# Reading a nanobody interface on a cytochrome c domain

The target is a cytochrome c domain-containing protein from Hyphomicrobiales: MRIKAVFASLALGSALVAGSAAMAAEGPYTQAQLDKGKSEYNGACRQCHAKEGAGALGPALKGDAFLKVFGGKPVAELRDYIHTNMPQNAPGSLTEDQLNVLTAYILSLNGFTPGQTEMSADSAKGAQLTP

The starting binder is a 121-residue nanobody: EVQLVESGGGLVQPGGSLTLSCAASGSISNIYVIAWYRQAPGKKRELVAGITHTGKIIYMDSVKGRFTISRDNAKNSVYLQMNSLRAEDTAVYYCTANVLNPRTYKPKAYWGQGTLVTVSS

In silico complex, binder last:
Amino acid sequence: MRIKAVFASLALGSALVAGSAAMAAEGPYTQAQLDKGKSEYNGACRQCHAKEGAGALGPALKGDAFLKVFGGKPVAELRDYIHTNMPQNAPGSLTEDQLNVLTAYILSLNGFTPGQTEMSADSAKGAQLTP
Amino acid sequence: EVQLVESGGGLVQPGGSLTLSCAASGSISNIYVIAWYRQAPGKKRELVAGITHTGKIIYMDSVKGRFTISRDNAKNSVYLQMNSLRAEDTAVYYCTANVLNPRTYKPKAYWGQGTLVTVSS
């Protein structure tokens, strides 16, 4: 006897939809950092990189060309590049906070979403730029 | 290696005109942007105008309508025609070229030495 255990087939298939949450990679940055990063970007970076990193005088900050340079590498490589080379008129002038929030914004242009980890020099080393 | 040489700076009266030239030489095939920056005394270096390898042109609002950027590919040169000059246009003008590093694909900027423009009566 008895039939119950036979098909613990319980809506178990339902758990399989967990894969739907894999559309976007969680970035090592918070929503607050993203919001600040958008503001900083529009104030200092947009004149060269255009709205939402589309590219103008500066290269696009999203899409295939950007990912050929930075994709599949530690986020710290992008963060360090920005520190050393940007803004072009004053390289090295960005503060740690500016670097953190600008890196967060650029990640968000490339399919990342905010999470619970704050962007920092350390967290950037531990994260891969793999959208 | 890109070398940039600016010329055409000088003293001019308000309302006058000057043409700046930027000649590029060296490994210039990978230049994707040439731009003009300026630095007035006590100010940060600021973008003035730029031209991409595809011919797209950007002007900052402070110079739009007065300055014209153009390119002569045969001479590997970029020009900045400056009309209706004002005292606030007094600055050292720098040419820059942005090149993609062919090995890493990372952008690299090259700067000229600068040419002084003085707008004074």

The site combines target loop residues, G55 to P59 plus Q88 and N89, with helical residues including Q47, V69, F70 and Y81. The nanobody meets it with its three binding loops (CDR1, CDR2 and CDR3) and part of its framework. Numbering is sequential along each chain and follows no antibody scheme.

Every structure and binding effect here is a computational prediction, not a measurement. Each candidate is made from the running best and compared with it.

## CDR3 and CDR2 near target V69 and L57

Suppose we introduce Y105G and P107F into the starting binder. What happens to binding?

Prediction: Binding increases greatly, and both edits are carried forward.

In CDR3, F107 keeps proline's contacts, resting against target P59 and hydrogen bonding through its backbone to target Y81. Position 105 only grazes target V69 before and after. These contacts do not explain the gain, and neither edit can take sole credit.

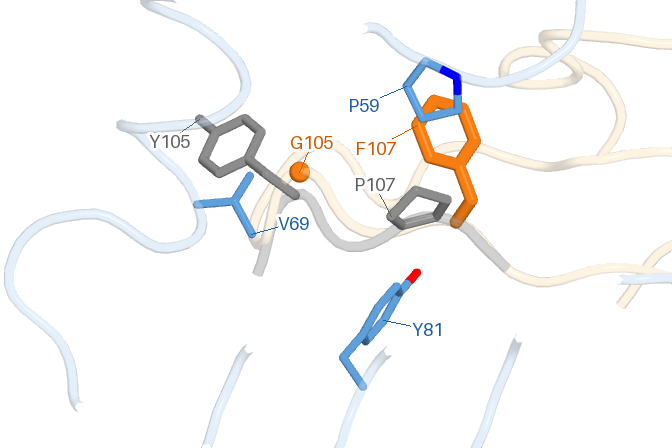
P107F and Y105G, with old side chains in gray, new ones in orange, and target P59, V69 and Y81 in blue. These views use one predicted model apiece and draw its polar contacts as dashes; the description keeps to bonds found in a majority of the models.

If we swap in I58T and G105K, does the binder hold the target any differently?

Prediction: Yes, its hold weakens.

In CDR2, I58 lies against target A56 and L57, whereas the smaller threonine reaches only L57. K105 gains contact with target V69, while binder M60 leaves target Q47. Either edit could be responsible.

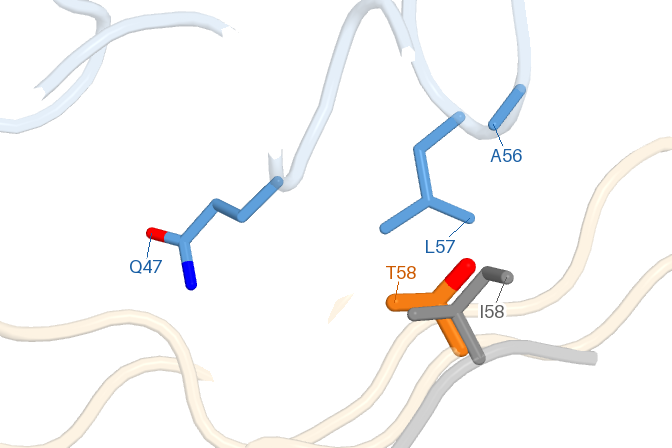
I58T with target Q47, A56 and L57.

Does the candidate with G105K alone bind less or more avidly than the running best?

Prediction: Less avidly.

Here lysine, like glycine, hardly reaches target V69, so the contacts offer no explanation. Since this edit is unfavorable by itself, the previous loss cannot be pinned on I58T.

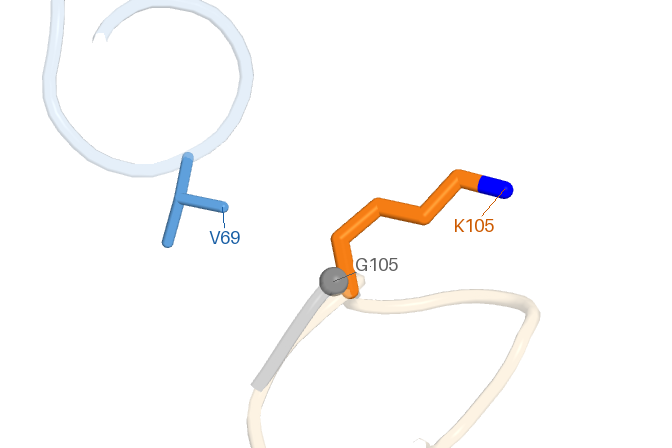
G105K with target V69.

True or false: would G105V outperform the running best?

Prediction: False, it would underperform, so G105 stays.

Valine settles against target V69, but binder K106 loses contact with target F70. With both lysine and valine disfavored, the loop may need a backbone shape that glycine adopts more easily.

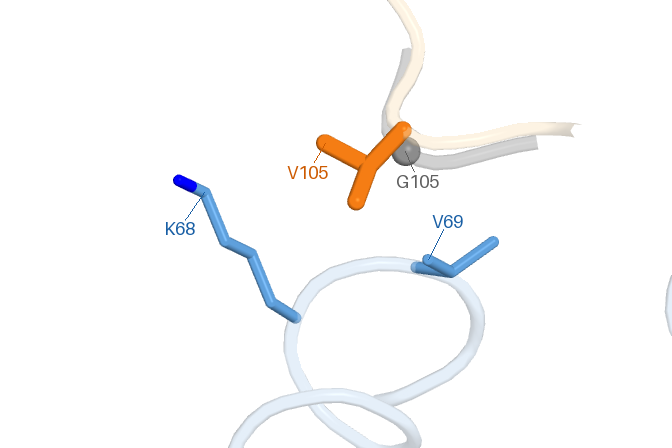
G105V with target K68 and V69.

## CDR3 between the target helices and Q88

Does the candidate with N98S and T104I lose affinity, keep it or gain it?

Prediction: It loses affinity.

Serine retains asparagine's hydrogen bond to target Q88, and position 104 stays at the fringe of target V69. The shorter serine might make a poorer bond, but the two edits cannot be separated here.

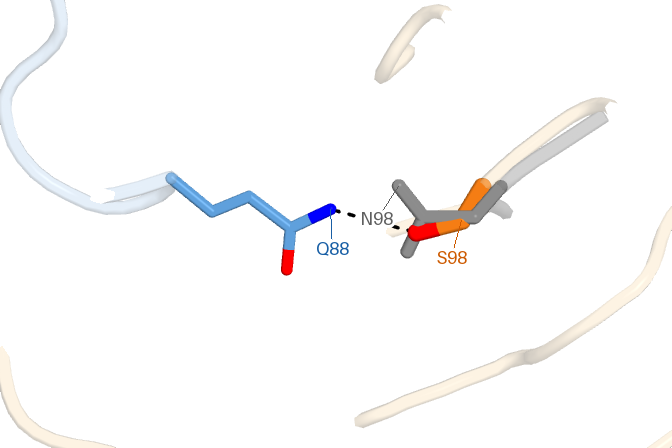
N98S with target Q88.

What does K106L do to the interaction?

Prediction: Nothing notable; the interaction holds, and the running best keeps K106.

Both side chains lie against target V69, F70 and Y81. This suggests that lysine contributes through its hydrocarbon stem, which leucine can replace, more than through its charge.

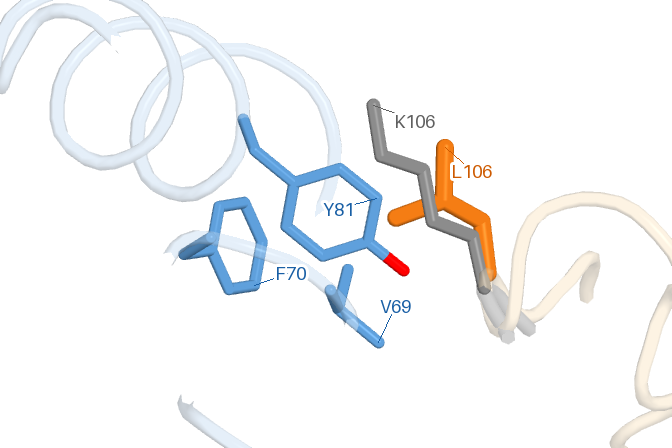
K106L with target V69, F70 and Y81.

Suppose we introduce N98Y. What happens to binding?

Prediction: Binding decreases sharply.

Tyrosine presses against target Q88 without making asparagine's hydrogen bond. The bond from binder framework residue Y37 to Q88 disappears too. The bulky ring appears to disrupt a polar arrangement that simple packing cannot replace.

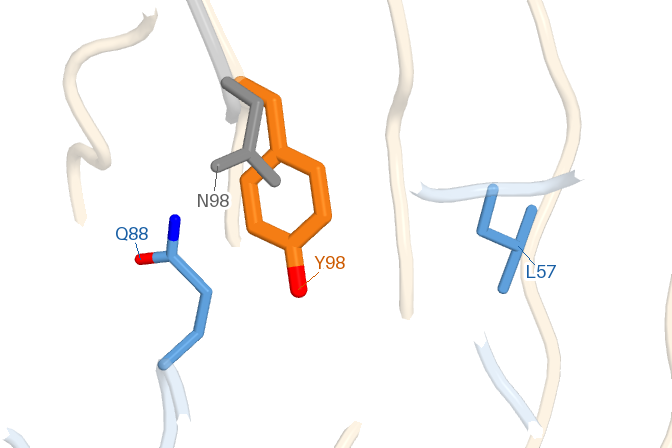
N98Y with target L57 and Q88.

If we swap in N98R, does the binder hold on any differently?

Prediction: Yes, it holds less well.

Arginine keeps a hydrogen bond to target Q88 and adds packing, yet binder Y37 again loses its bond. Both large replacements seem to crowd this spot, and arginine's own bond may explain its smaller penalty.

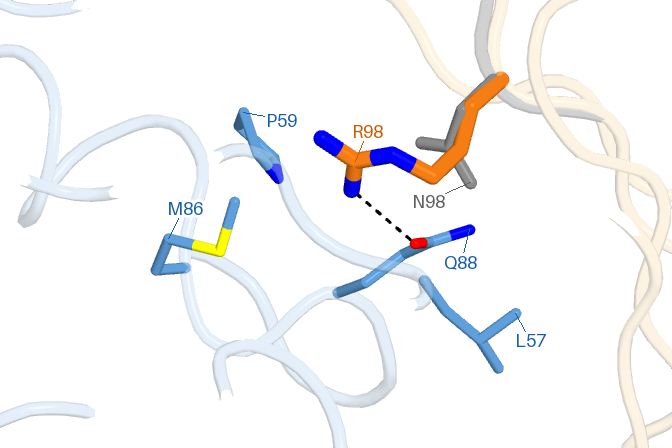
N98R with target L57, P59, M86 and Q88.

## CDR1 and CDR2 around target L57

Does V33D bind less or more avidly than the running best?

Prediction: Far less avidly.

In CDR1, aspartate takes over valine's contact with target L57. Binder T52 gains contact with target A56, while binder Y37 loses its bond to target Q88. A likely cost is shielding a charged group from water beside a nonpolar leucine.

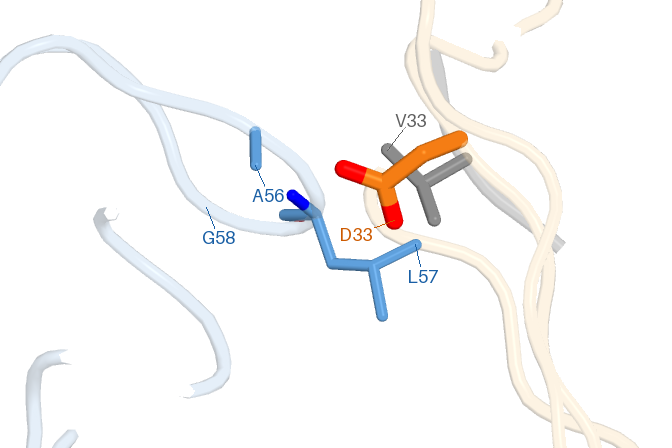
V33D with target A56, L57 and G58.

True or false: would I51W outperform the running best?

Prediction: False, it would fall far short.

Neither residue does more than brush target L57. Elsewhere, binder T52 meets target A56, but binder Y37 loses its bond to target Q88 and binder M60 leaves target Q47. Tryptophan's bulk may distort CDR2 and shift its neighbors.

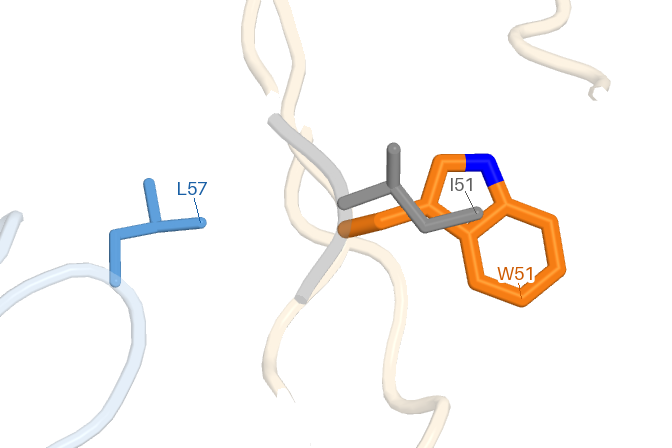
I51W with target L57.

Does the G50K candidate lose affinity, keep it or gain it?

Prediction: It loses a great deal of affinity.

G50 sits just within reach of target L57. The lysine candidate cannot be placed reliably on the target, so its contacts are unknown. A long, charged side chain may simply not fit there.

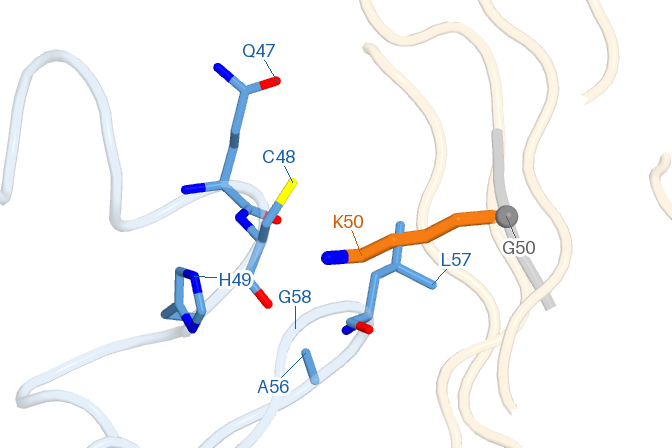
G50K laid onto the earlier design's pose, with target Q47, C48, H49, A56, L57 and G58.

What does V33S do to the interaction?

Prediction: It tightens the interaction, and S33 joins the running best.

Serine preserves valine's contact with target L57 and adds a hydrogen bond to its backbone. Binder N98 also bonds to that backbone, and binder Y32 gains contact with target L57 and G58. A small, neutral hydroxyl seems to suit this loop in a way that charged aspartate does not.

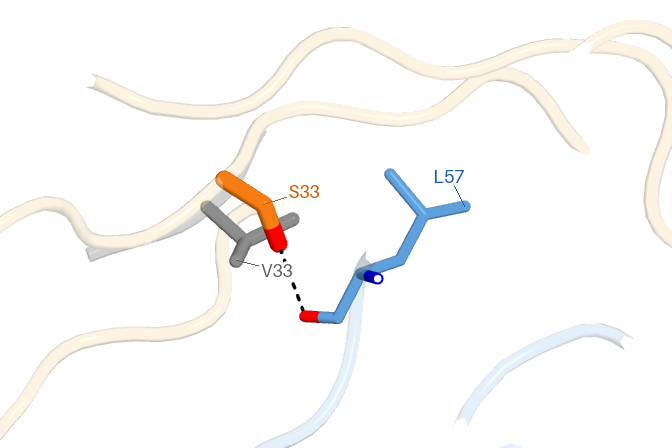
V33S with target L57.

Suppose we now introduce S33R. What happens to binding?

Prediction: Binding decreases, so S33 stays.

Arginine still touches target L57 and forms a hydrogen bond to target Q88. However, binder positions 33 and 98 both lose their bonds to the L57 backbone, and binder Y37 loses its bond to Q88. The new bond apparently does not repay what it displaces.

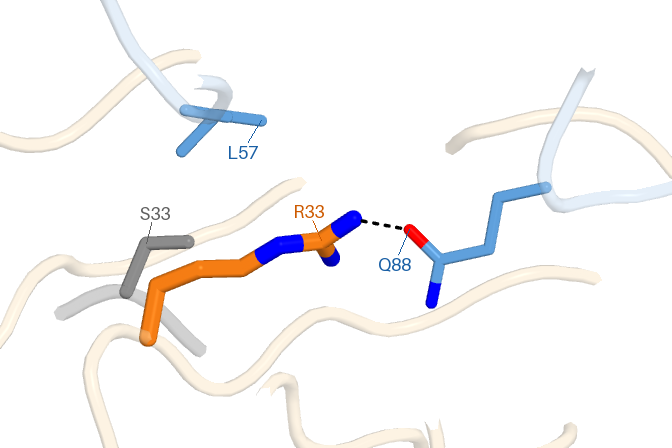
S33R with target L57 and Q88.

## The CDR3 edge

If we swap in T104S, does the binder hold on any differently?

Prediction: Not really; it holds about as before, and T104 is retained.

Both residues only skim target V69, so threonine's extra methyl group probably contributes little.

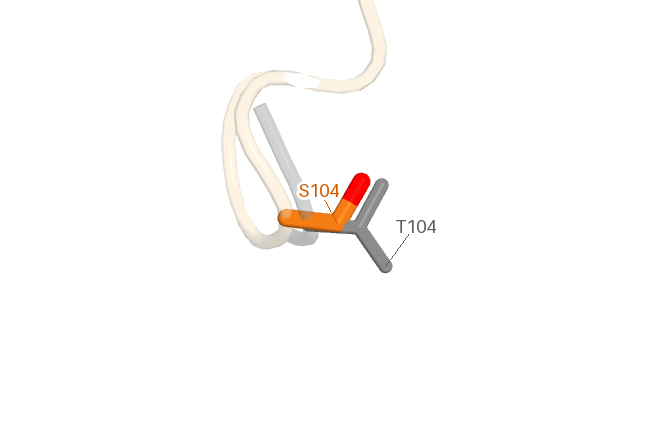
T104S, with no target residue close enough to be drawn.

## The surface facing target L57 and Q88

Does A35I bind less or more avidly than the running best?

Prediction: More avidly, and the edit is carried forward.

In CDR1, alanine scarcely reaches target L57, whereas isoleucine nestles against it, plausibly filling a nonpolar gap. Binder Y32 gains a hydrogen bond to the backbone of target A56, and binder Y37 gains packing against target Q88. In exchange, binder L47 leaves target L57, binder M60 leaves target Q47, and binder N98 loses its bond to the L57 backbone.

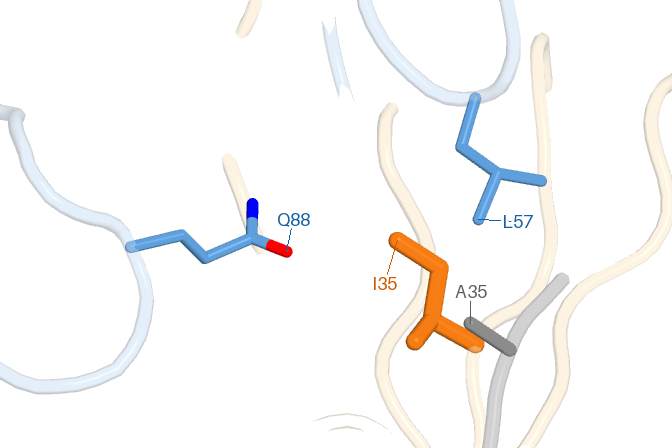
A35I with target L57 and Q88.

True or false: would G50D outperform the running best?

Prediction: False, it would underperform by a wide margin.

Aspartate makes fuller contact with target L57 than glycine does, and binder A109 gains contact with target Q88. More contact need not help: as with lysine, added bulk and charge beside the leucine are the likely problem.

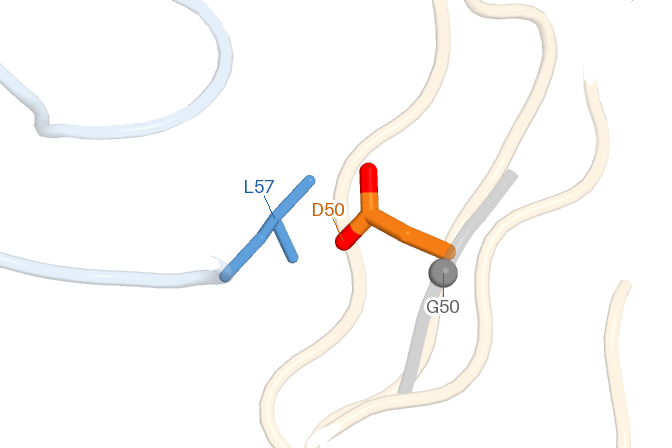
G50D with target L57.

Does the candidate with I51V and N98D lose affinity, keep it or gain it?

Prediction: It loses affinity, and neither edit is kept.

Position 51 remains marginal to target L57, and D98 still hydrogen bonds to target Q88. Binder L47, M60 and A109 regain target contacts, but binder Y32 loses its bond to target A56 and binder S33 loses its packing against L57. Either the new charge or the smaller valine could cause this rearrangement.

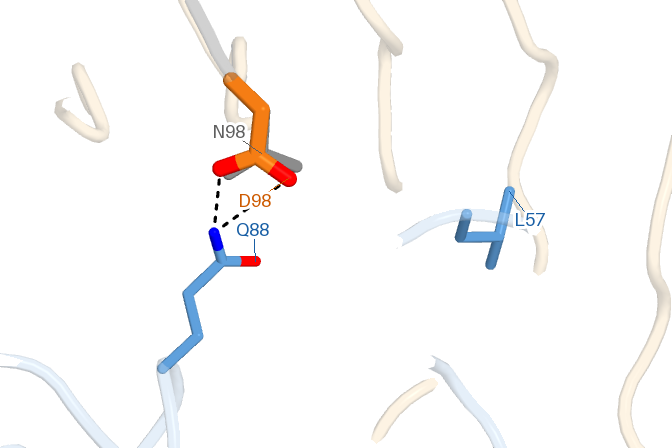
N98D with target L57 and Q88.

## The whole interface

The overall best candidate carries V33S, A35I, Y105G and P107F, and is predicted to bind far better than the start, with a confidently modelled interface.

Its sequence is: EVQLVESGGGLVQPGGSLTLSCAASGSISNIYSIIWYRQAPGKKRELVAGITHTGKIIYMDSVKGRFTISRDNAKNSVYLQMNSLRAEDTAVYYCTANVLNPRTGKFKAYWGQGTLVTVSS

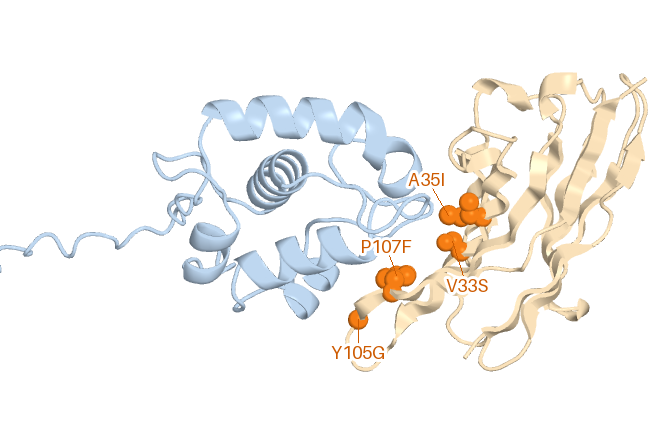
The final complex, with the target in pale blue, the binder in pale orange, and side chains that differ from the start as orange spheres.

Around target L57, the predictions favor close, uncharged contact. Binder Y32, S33, I35, T52 and I58 surround it, with a small hydrogen-bonding side chain preferred at 33 and a larger nonpolar one at 35. They disfavor charged residues at 33 or 50 and tryptophan at 51, and neither replacement tried at 50 matches glycine.

At target Q88, they favor keeping the hydrogen bonds from binder Y37 and N98 and avoiding bulky replacements at 98. Binder W111 lies against Q88 and binder R45 engages target N89, although no edit tests these framework residues.

In CDR3, they favor G105 together with F107, which meets target P59 and Y81. Position 106 accepts lysine or leucine against the target helices, and 104 accepts threonine or serine. Throughout, the predictions favor side chains that fit the available space and preserve both hydrogen bonds to target Q88.